# Nanobody mutations against the crossover junction endodeoxyribonuclease RuvC

Target, bacterial RuvC: MRILGLDPGIRCTGYGLIAVHSREPTLVDYGTITPPPDATMGERLAVLYDDLAQLIDMTKPDELAIEATFYGINVKSALILGQAKGVALLCAAHHRLPAAEYAPRKVKLATTGNGRAAKEQVQYMVQRILNMDHPPQPMDASDALAVAICHHQQRRLAGVGLSAKIPGA

Starting nanobody binder, numbered sequentially along the chain: QVQLQESGGGLVQAGGSLRLSCAASGTILSLATSGWYRQAPGKEREFVATIFISGVPTYADSVKGRFTISRDNAKNTVYLQMNSLKPEDTAVYYCAVRPPGRFRDYYWGQGTQVTVSS

Structure prediction before any mutation:
Amino acid sequence: MRILGLDPGIRCTGYGLIAVHSREPTLVDYGTITPPPDATMGERLAVLYDDLAQLIDMTKPDELAIEATFYGINVKSALILGQAKGVALLCAAHHRLPAAEYAPRKVKLATTGNGRAAKEQVQYMVQRILNMDHPPQPMDASDALAVAICHHQQRRLAGVGLSAKIPGA
Amino acid sequence: QVQLQESGGGLVQAGGSLRLSCAASGTILSLATSGWYRQAPGKEREFVATIFISGVPTYADSVKGRFTISRDNAKNTVYLQMNSLKPEDTAVYYCAVRPPGRFRDYYWGQGTQVTVSS
Repeated sequence: MRILGLDPGIRCTGYGLIAVHSREPTLVDYGTITPPPDATMGERLAVLYDDLAQLIDMTKPDELAIEATFYGINVKSALILGQAKGVALLCAAHHRLPAAEYAPRKVKLATTGNGRAAKEQVQYMVQRILNMDHPPQPMDASDALAVAICHHQQRRLAGVGLSAKIPGA
Repeated sequence: QVQLQESGGGLVQAGGSLRLSCAASGTILSLATSGWYRQAPGKEREFVATIFISGVPTYADSVKGRFTISRDNAKNTVYLQMNSLKPEDTAVYYCAVRPPGRFRDYYWGQGTQVTVSS
């Protein structure tokens, strides 16, 4: 089973792909989707959709996991981030991929045991969990792998009769 | 600077085999996603096979079961073993490498011709 994790953004969307054959996840691929810096908003969203669609076709994930938008940032930033997430969810729906959303605090907790962990600590734990020779770069891709790991953990808990819901949905 | 050197193309009869090689410099293939694409005359370049950073392969449906992609990390080289070749496999084959980073930032080789006669 393959899980595709996303860290959505208009300027840079991180992606991380893991495989789960038993209890332990393994790395498959990771990287970023980065529209041209001079692109309009519509062009950026189109690049995100098109690249994500191609990534899904090439990697054939079974499920998608997205980091949820957090209230507490300014409204303009929240709306912009919501557009990237909306495009990603639309693309997943067109490919009939089940998608789940996770709060940043839950992602940090799942990877480090600490919901307030620093990004670098999350990156280190992603490297350890996936048995990588080097820390994943760039940070957006590391965050996306962390989202995929979080989803794997939450799926496993649901399978033992514990249900997890994305807060604030 | 990333450079890709393809080799192993040629003329072969249908049912035959060829092994393509792509030697890379300026990037470490064990830290990159590598693959093969092909382009027949008058056609769009099409996906053939990818080997992900982890070493997991994926294939186009048209070549699954006949082609095998592999990577030798010590030689920094990716291979495409092509068996049971058909005339429809005739194309220029391109090595493609994406180092860690942007999804669309592929480096391409110059291509090697594969011709399958009936």

Every structure and outcome here reflects a computational prediction, not a laboratory measurement.

## Trial 1: S54T and T58I

The S54T and T58I substitutions greatly reduced predicted affinity relative to the starting design. In the binder's CDR2, S54 had hydrogen-bonded to the backbone of target L27 and V28, while T58 only grazed target M58. The variant could not be placed reliably, leaving the cause unresolved, and was discarded.

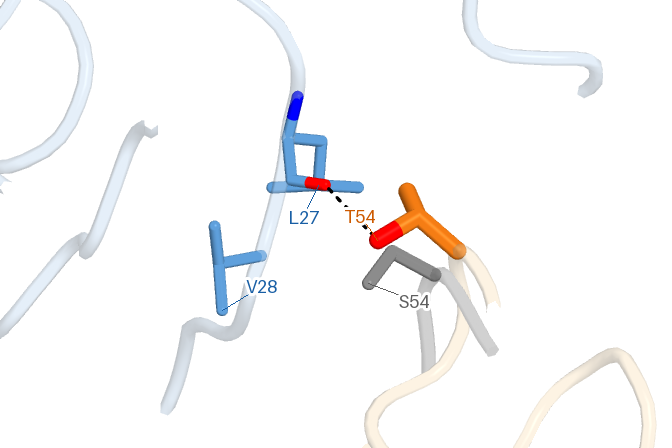
S54T near target L27 and V28, with the old side chain gray, the new one orange and target residues blue. In every panel, a dashed line is a polar contact in that particular model; the text counts only contacts that most of the models share.

## Trial 2: T33S and V56I

Predicted affinity for the T33S/V56I variant went up, making it the running best. In CDR1, S33 preserved threonine's hydrogen bond to target D29. The longer I56 in CDR2 brushed target A19 as well as R2 and V28. Binder I53 gained a backbone hydrogen bond with target V28 while binder S54 lost a bond to that residue, so the gain may have reflected a small resettling of CDR2.

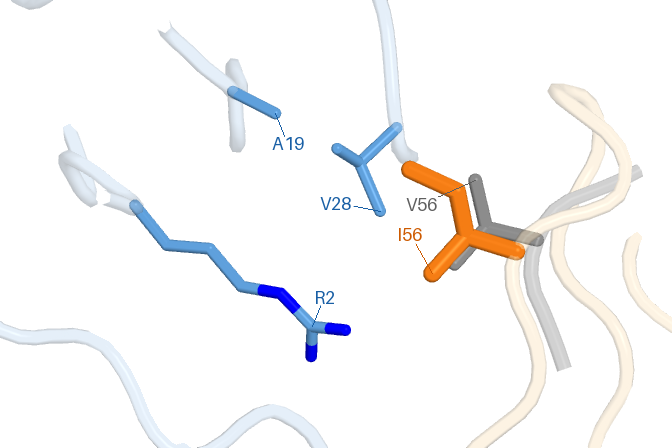
V56I near target R2, A19 and V28.

## Trial 3: I53P, P100G and Y106F

With I53P, P100G and Y106F, the binder was predicted to bind less tightly, and the running best was retained. Binder I53 and P100 had both rested against target Y30, and neither replacement made a stable contact. Proline, lacking an amide hydrogen, may also have been unable to sustain the backbone bond with target V28. F106, like the tyrosine, only skimmed target M58. Binder R102 left target T34, and new contacts from binder T58 to target R2, T59 and K60 evidently did not compensate.

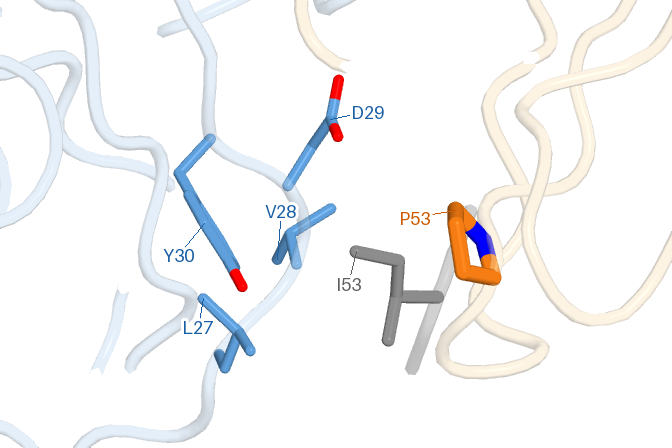
I53P beside target L27, V28, D29 and Y30.

## Trial 4: I53V and T58D

The computed outcome of I53V and T58D was a loss of binding, and neither mutation was kept. V53 lacked isoleucine's packing against target Y30 and its backbone bond with V28. D58 exchanged a hydrogen bond to the backbone of target M58 for a salt bridge with target K60, and binder framework residue F47 came away from M58. Hydrogen bonds gained by binder S54 and G101 apparently did not offset these changes.

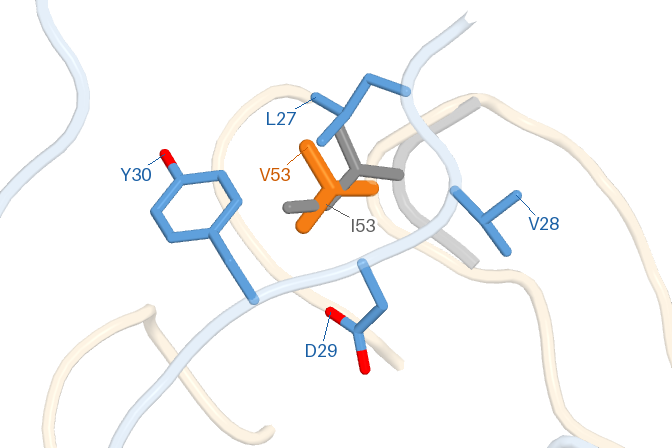
I53V beside target L27, V28, D29 and Y30.

## Trial 5: R98L and R102H

After R98L and R102H, the binder was expected to bind much more loosely, and the pair was rejected. In CDR3, R98 had formed a salt bridge with target D29 and hydrogen bonds to Y15 and the Y30 backbone, whereas R102 simply lay against target T34. No dependable pose emerged. Leucine cannot supply arginine's polar interactions, making R98L a plausible but unproven cause.

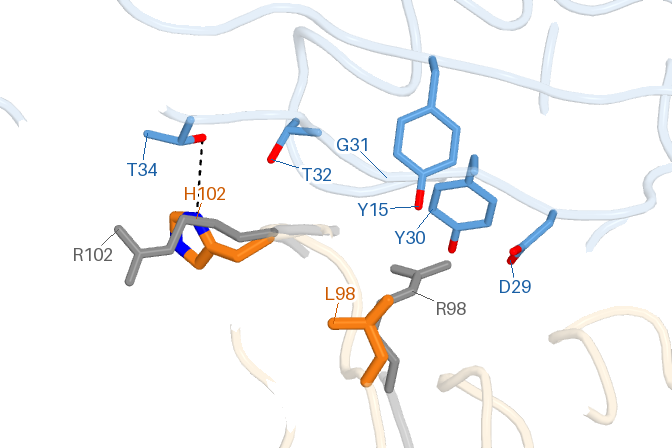
R98L and R102H with target Y15, D29, Y30, G31, T32 and T34.

## Trial 6: S33L and P100D

The S33L/P100D variant was dropped, as it was modelled to bind worse. Leucine removed the hydroxyl that had bonded to target D29. D100 gave up proline's packing against target Y30 and only grazed P138. Binder I53 also lost its backbone bond with target V28, and binder R102 its contact with target T34, although binder S54 regained a bond to V28. Both mutations seemed poorly matched to their surroundings.

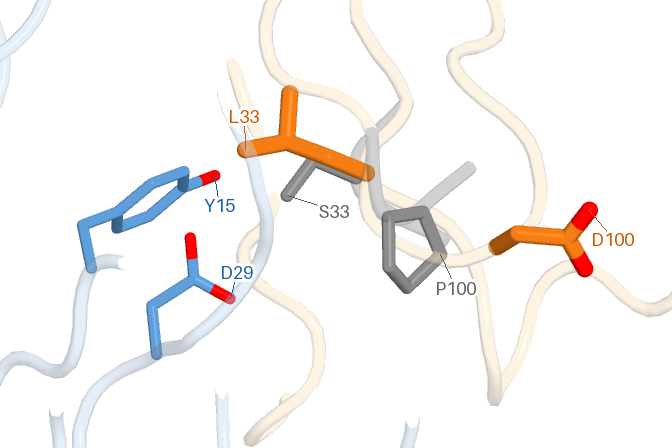
S33L and P100D near target Y15 and D29, with the old binder superimposed on the new pose.

## Trial 7: T58I and R98K

The T58I and R98K substitutions sharply reduced predicted affinity, gave no reliable pose and were not adopted. Isoleucine lacks the hydroxyl with which T58 could bond to the backbone of target M58. Lysine retains a positive charge but probably cannot bridge target Y15, D29 and Y30 as arginine's guanidinium group did. Because T58I had also accompanied the large loss in trial 1, R98K could not be singled out.

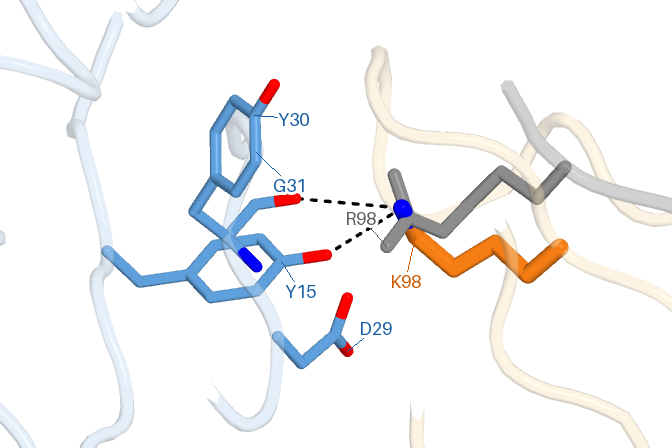
R98K near target Y15, D29, Y30 and G31.

## Trial 8: I53W, I56L and F103G

Predicted affinity for the I53W/I56L/F103G variant fell steeply, and the running best stood. In CDR3, F103 had nestled against target Y15 and the helix residues D51, Q54, L55 and M58, and glycine removed that side chain entirely. Tryptophan may also have crowded the target strand at V28 and Y30, while I56 had made only glancing contacts. Without a trustworthy pose, these explanations remained tentative.

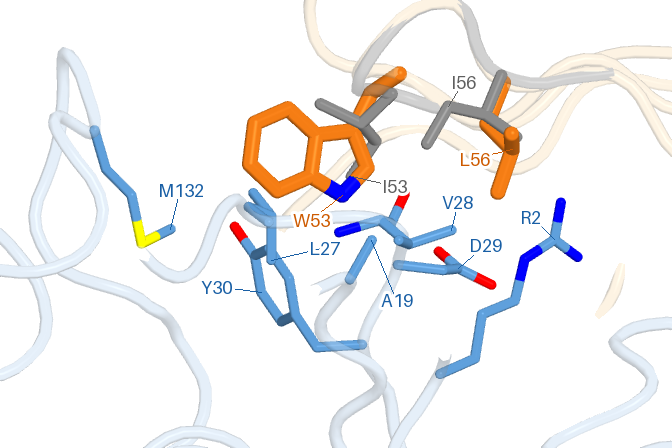
I53W and I56L superimposed on the earlier design's pose, with target R2, A19, L27, V28, D29, Y30 and M132.

## Trial 9: S33H, F52I and P100D

With S33H, F52I and P100D, the binder was predicted to bind far less tightly, and the variant was set aside. No convincing complex was obtained. Binder S33 had bonded to target D29, F52 had covered target V28, D29 and T59, and P100 had lain against target Y30. Altering several contacts along the same target strand may have left too little to hold the binder in place.

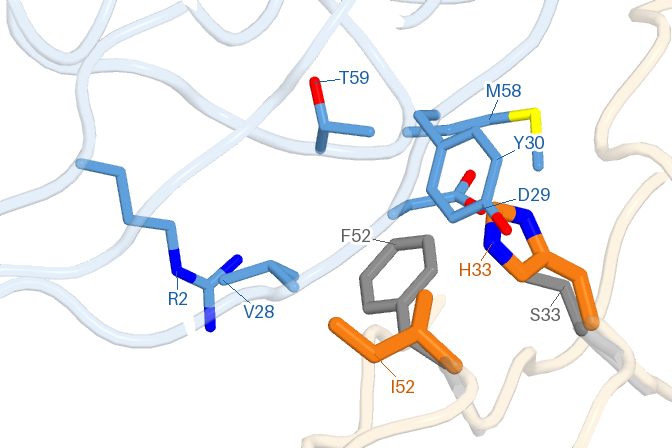
S33H and F52I superimposed on the earlier design's pose, with target R2, V28, D29, Y30, M58 and T59.

## Trial 10: F52M and F103M

The computed outcome of F52M and F103M was a large loss of binding, with no settled pose, and both were discarded. Each phenylalanine had packed between the target's sheet and helix, F52 near V28 and T59, and F103 near Y15 and L55. Methionine is hydrophobic but flexible and narrow, suggesting that at least one site needed the shape of a ring.

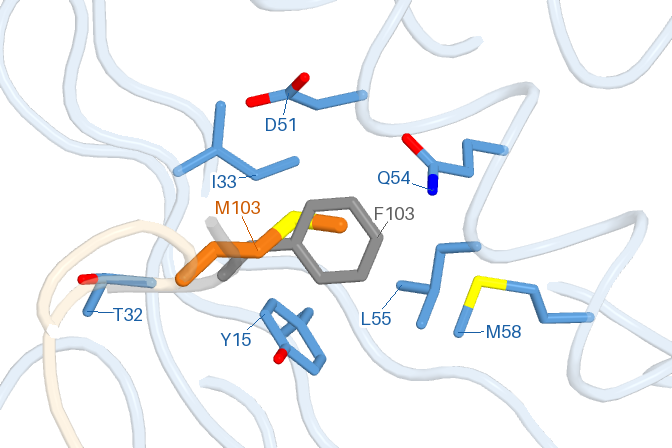
F103M with target Y15, T32, I33, D51, Q54, L55 and M58.

## Trial 11: L31I and S54T

After L31I and S54T, the binder was expected to bind about as before, and the running best was unchanged. Neither side chain at binder position 31 engaged the target consistently. T54 kept the hydrogen bond to the backbone of target L27 and packed against L27 instead of V28, while binder I53 lost its backbone bond with V28. Tolerance of S54T here pointed toward T58I in trial 1, although the backgrounds differed.

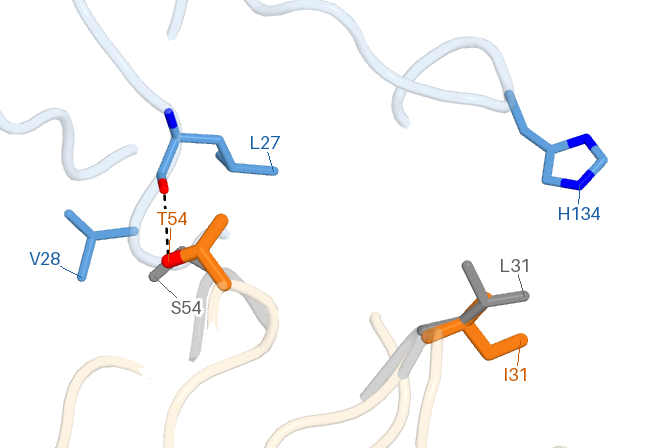
L31I and S54T with target L27, V28 and H134.

## Trial 12: F52M and F103S

The F52M/F103S variant was dropped, being modelled to bind much worse, with no credible pose. Methionine again removed the ring that had lain over target V28, D29 and T59. Serine was presumably too small and polar to replace F103 against target Y15 and L55. Since trial 10 also contained F52M, the two positions could not be separated.

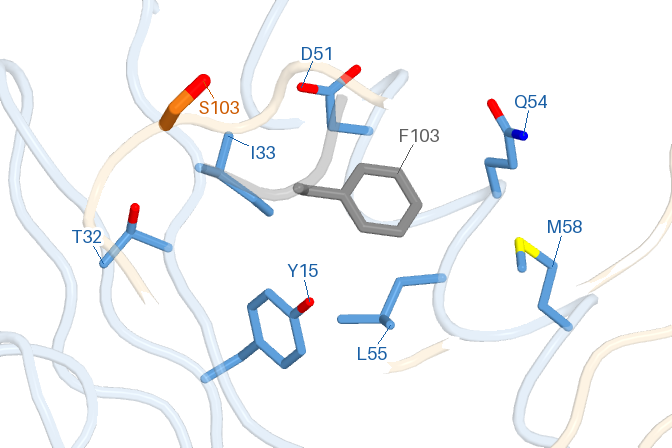
F103S superimposed on the earlier design's pose, with target Y15, T32, I33, D51, Q54, L55 and M58.

## Trial 13: S54P and R102E

The S54P and R102E substitutions enhanced predicted affinity and gave a new running best. Where R102 had merely leaned on target T34, E102 hydrogen-bonded to target T32 and T34, including the T34 backbone, and packed against I33 and T34. A carboxylate suits such hydroxyl and amide donors. P54 gave up serine's hydrogen bond but packed against target L27 and V28, while binder I53 left target Y30. The glutamate's network was a plausible source of the gain, though it was not tested alone.

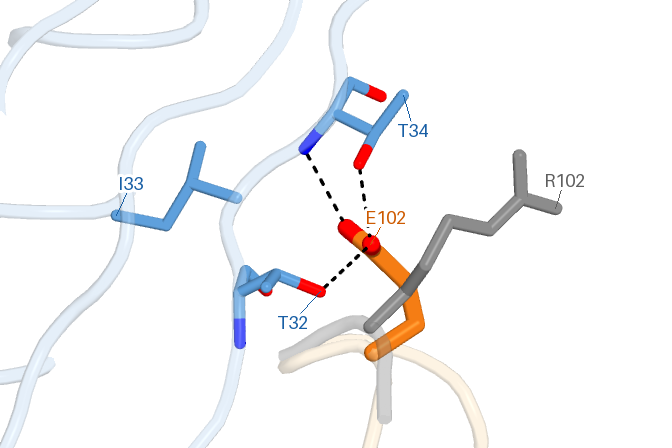
R102E beside target T32, I33 and T34.

## Trial 14: L31K and R104K

Predicted affinity for the L31K/R104K variant rose, and both mutations were carried forward. K31 reached target D133 to form a salt bridge, where leucine had had no lasting contact. In CDR3, K104 kept the salt bridge with target D51 but lost arginine's packing there and its hydrogen bond to target Q54. Binder T58 also stopped packing against target M58. The added charge pair may have outweighed these losses.

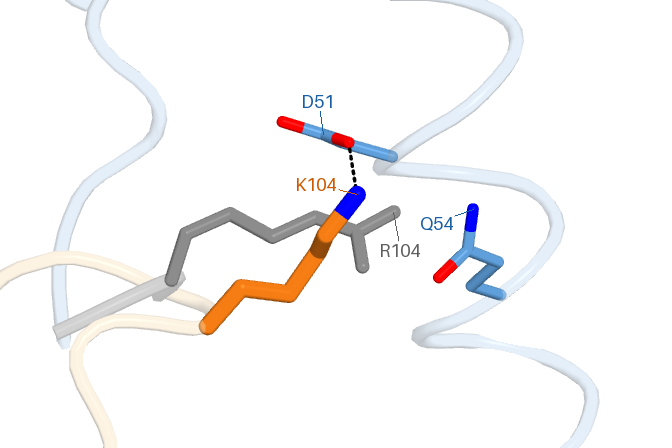
R104K near target D51 and Q54.

## Trial 15: A32Y and S34M

With A32Y and S34M, the binder was predicted to bind much less tightly, and neither was retained. These CDR1 positions had no stable target contact before or after mutation, so contacts did not explain the result. The larger side chains may have disturbed the nanobody's own loop packing.

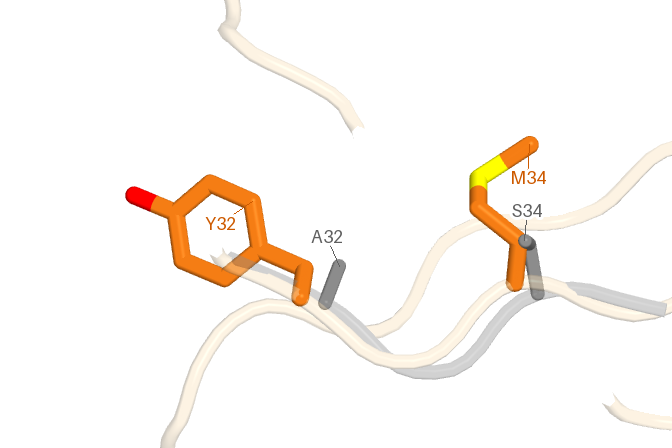
A32Y and S34M, with no target residue close enough to be drawn.

## Trial 16: I28T and S34M

The computed outcome of I28T and S34M was a loss of binding, leaving the running best in place. Again, neither CDR1 position touched the target consistently in either design. The recurrence of S34M suggested an indirect cost from added bulk, although its partner mutations could also have contributed.

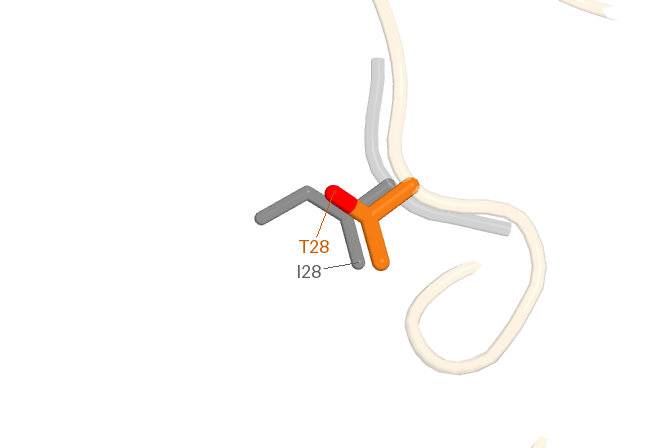
I28T, with no target residue close enough to be drawn.

## Trial 17: I53V, P57E and P99S

After I53V, P57E and P99S, the binder was expected to bind more tightly and became the running best. The contacts did not account for this. V53 lost the backbone bond with target V28, and positions 57 in CDR2 and 99 in CDR3 had no persistent contact before or after. Binder K31, S33 and P54 also lost interactions with target D133, D29 and L27, respectively. Removing prolines may have let the loops settle more favorably. I53V had accompanied a loss in trial 4, so its effect remained uncertain.

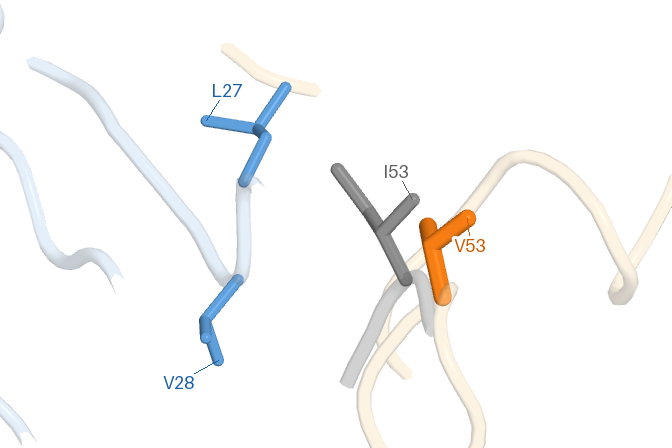
I53V near target L27 and V28.

## Trial 18: I56W and K104S

The I56W/K104S variant was dropped, as it was modelled to bind far worse. W56 kept the packing against target V28 and extended it to R2, but S104 lost both the salt bridge and the packing with target D51. Binder P54 also left target T26, and binder R98 lost its bond to the backbone of target Y30. The missing charge pair, displacement by the bulky tryptophan, or both may have been responsible.

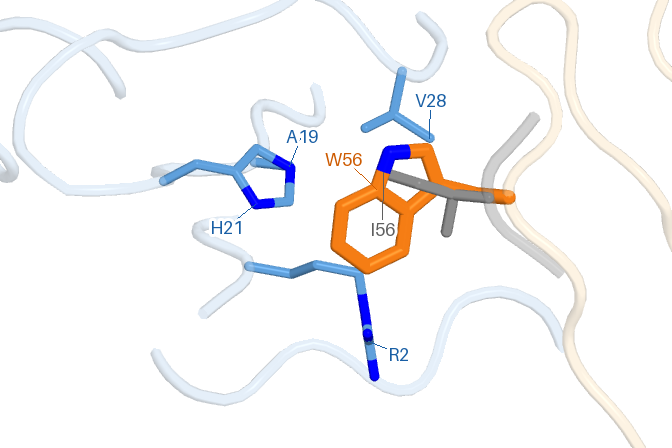
I56W with target R2, A19, H21 and V28.

## Final design and target preferences

The best design overall came from trial 17 and carried L31K, T33S, I53V, S54P, V56I, P57E, P99S, R102E and R104K. It had a confidently modelled interface and was predicted to bind far better than the starting design.

Final sequence: QVQLQESGGGLVQAGGSLRLSCAASGTILSKASSGWYRQAPGKEREFVATIFVPGIETYADSVKGRFTISRDNAKNTVYLQMNSLKPEDTAVYYCAVRSPGEFKDYYWGQGTQVTVSS

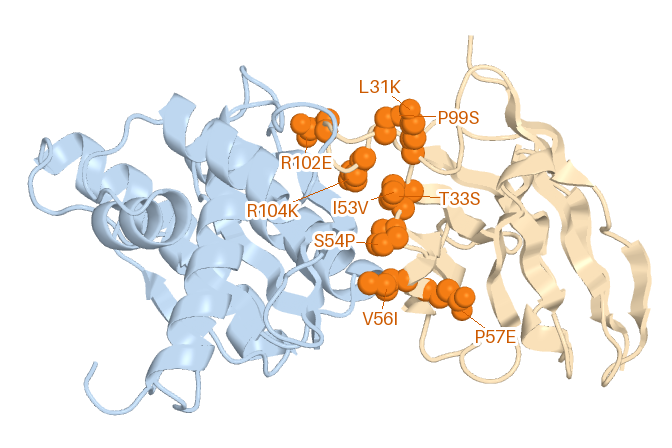
The final complex, with the target pale blue, the binder pale orange and side chains that differ from the start as orange spheres.

The predictions favored a binder spanning the target's strand residues T26 to I33 and the neighboring helix, although mutations always came in groups, making individual preferences inferences. In CDR3, they favored arginine at 98 for target Y15, D29 and Y30, proline at 100 against Y30, and glutamate at 102 for T32 and T34. Binder G101 and F103 paired with the backbone of target T32, the phenylalanine ring sat against Y15 and the helix, and a positive side chain at 104 met D51.

In CDR2, the predictions favored phenylalanine at 52 over target V28, D29 and T59, compact nonpolar residues at 54 and 56 around V28, and threonine at 58 for the backbone of target M58. Framework residues F47 and D61 added packing against target M58 and a salt bridge with K60.

The predictions disfavored variants that replaced binder F52, T58, R98, P100 or F103, removed the charge at 104, enlarged the small CDR1 residues at 32 to 34, or placed tryptophan at 53 or 56.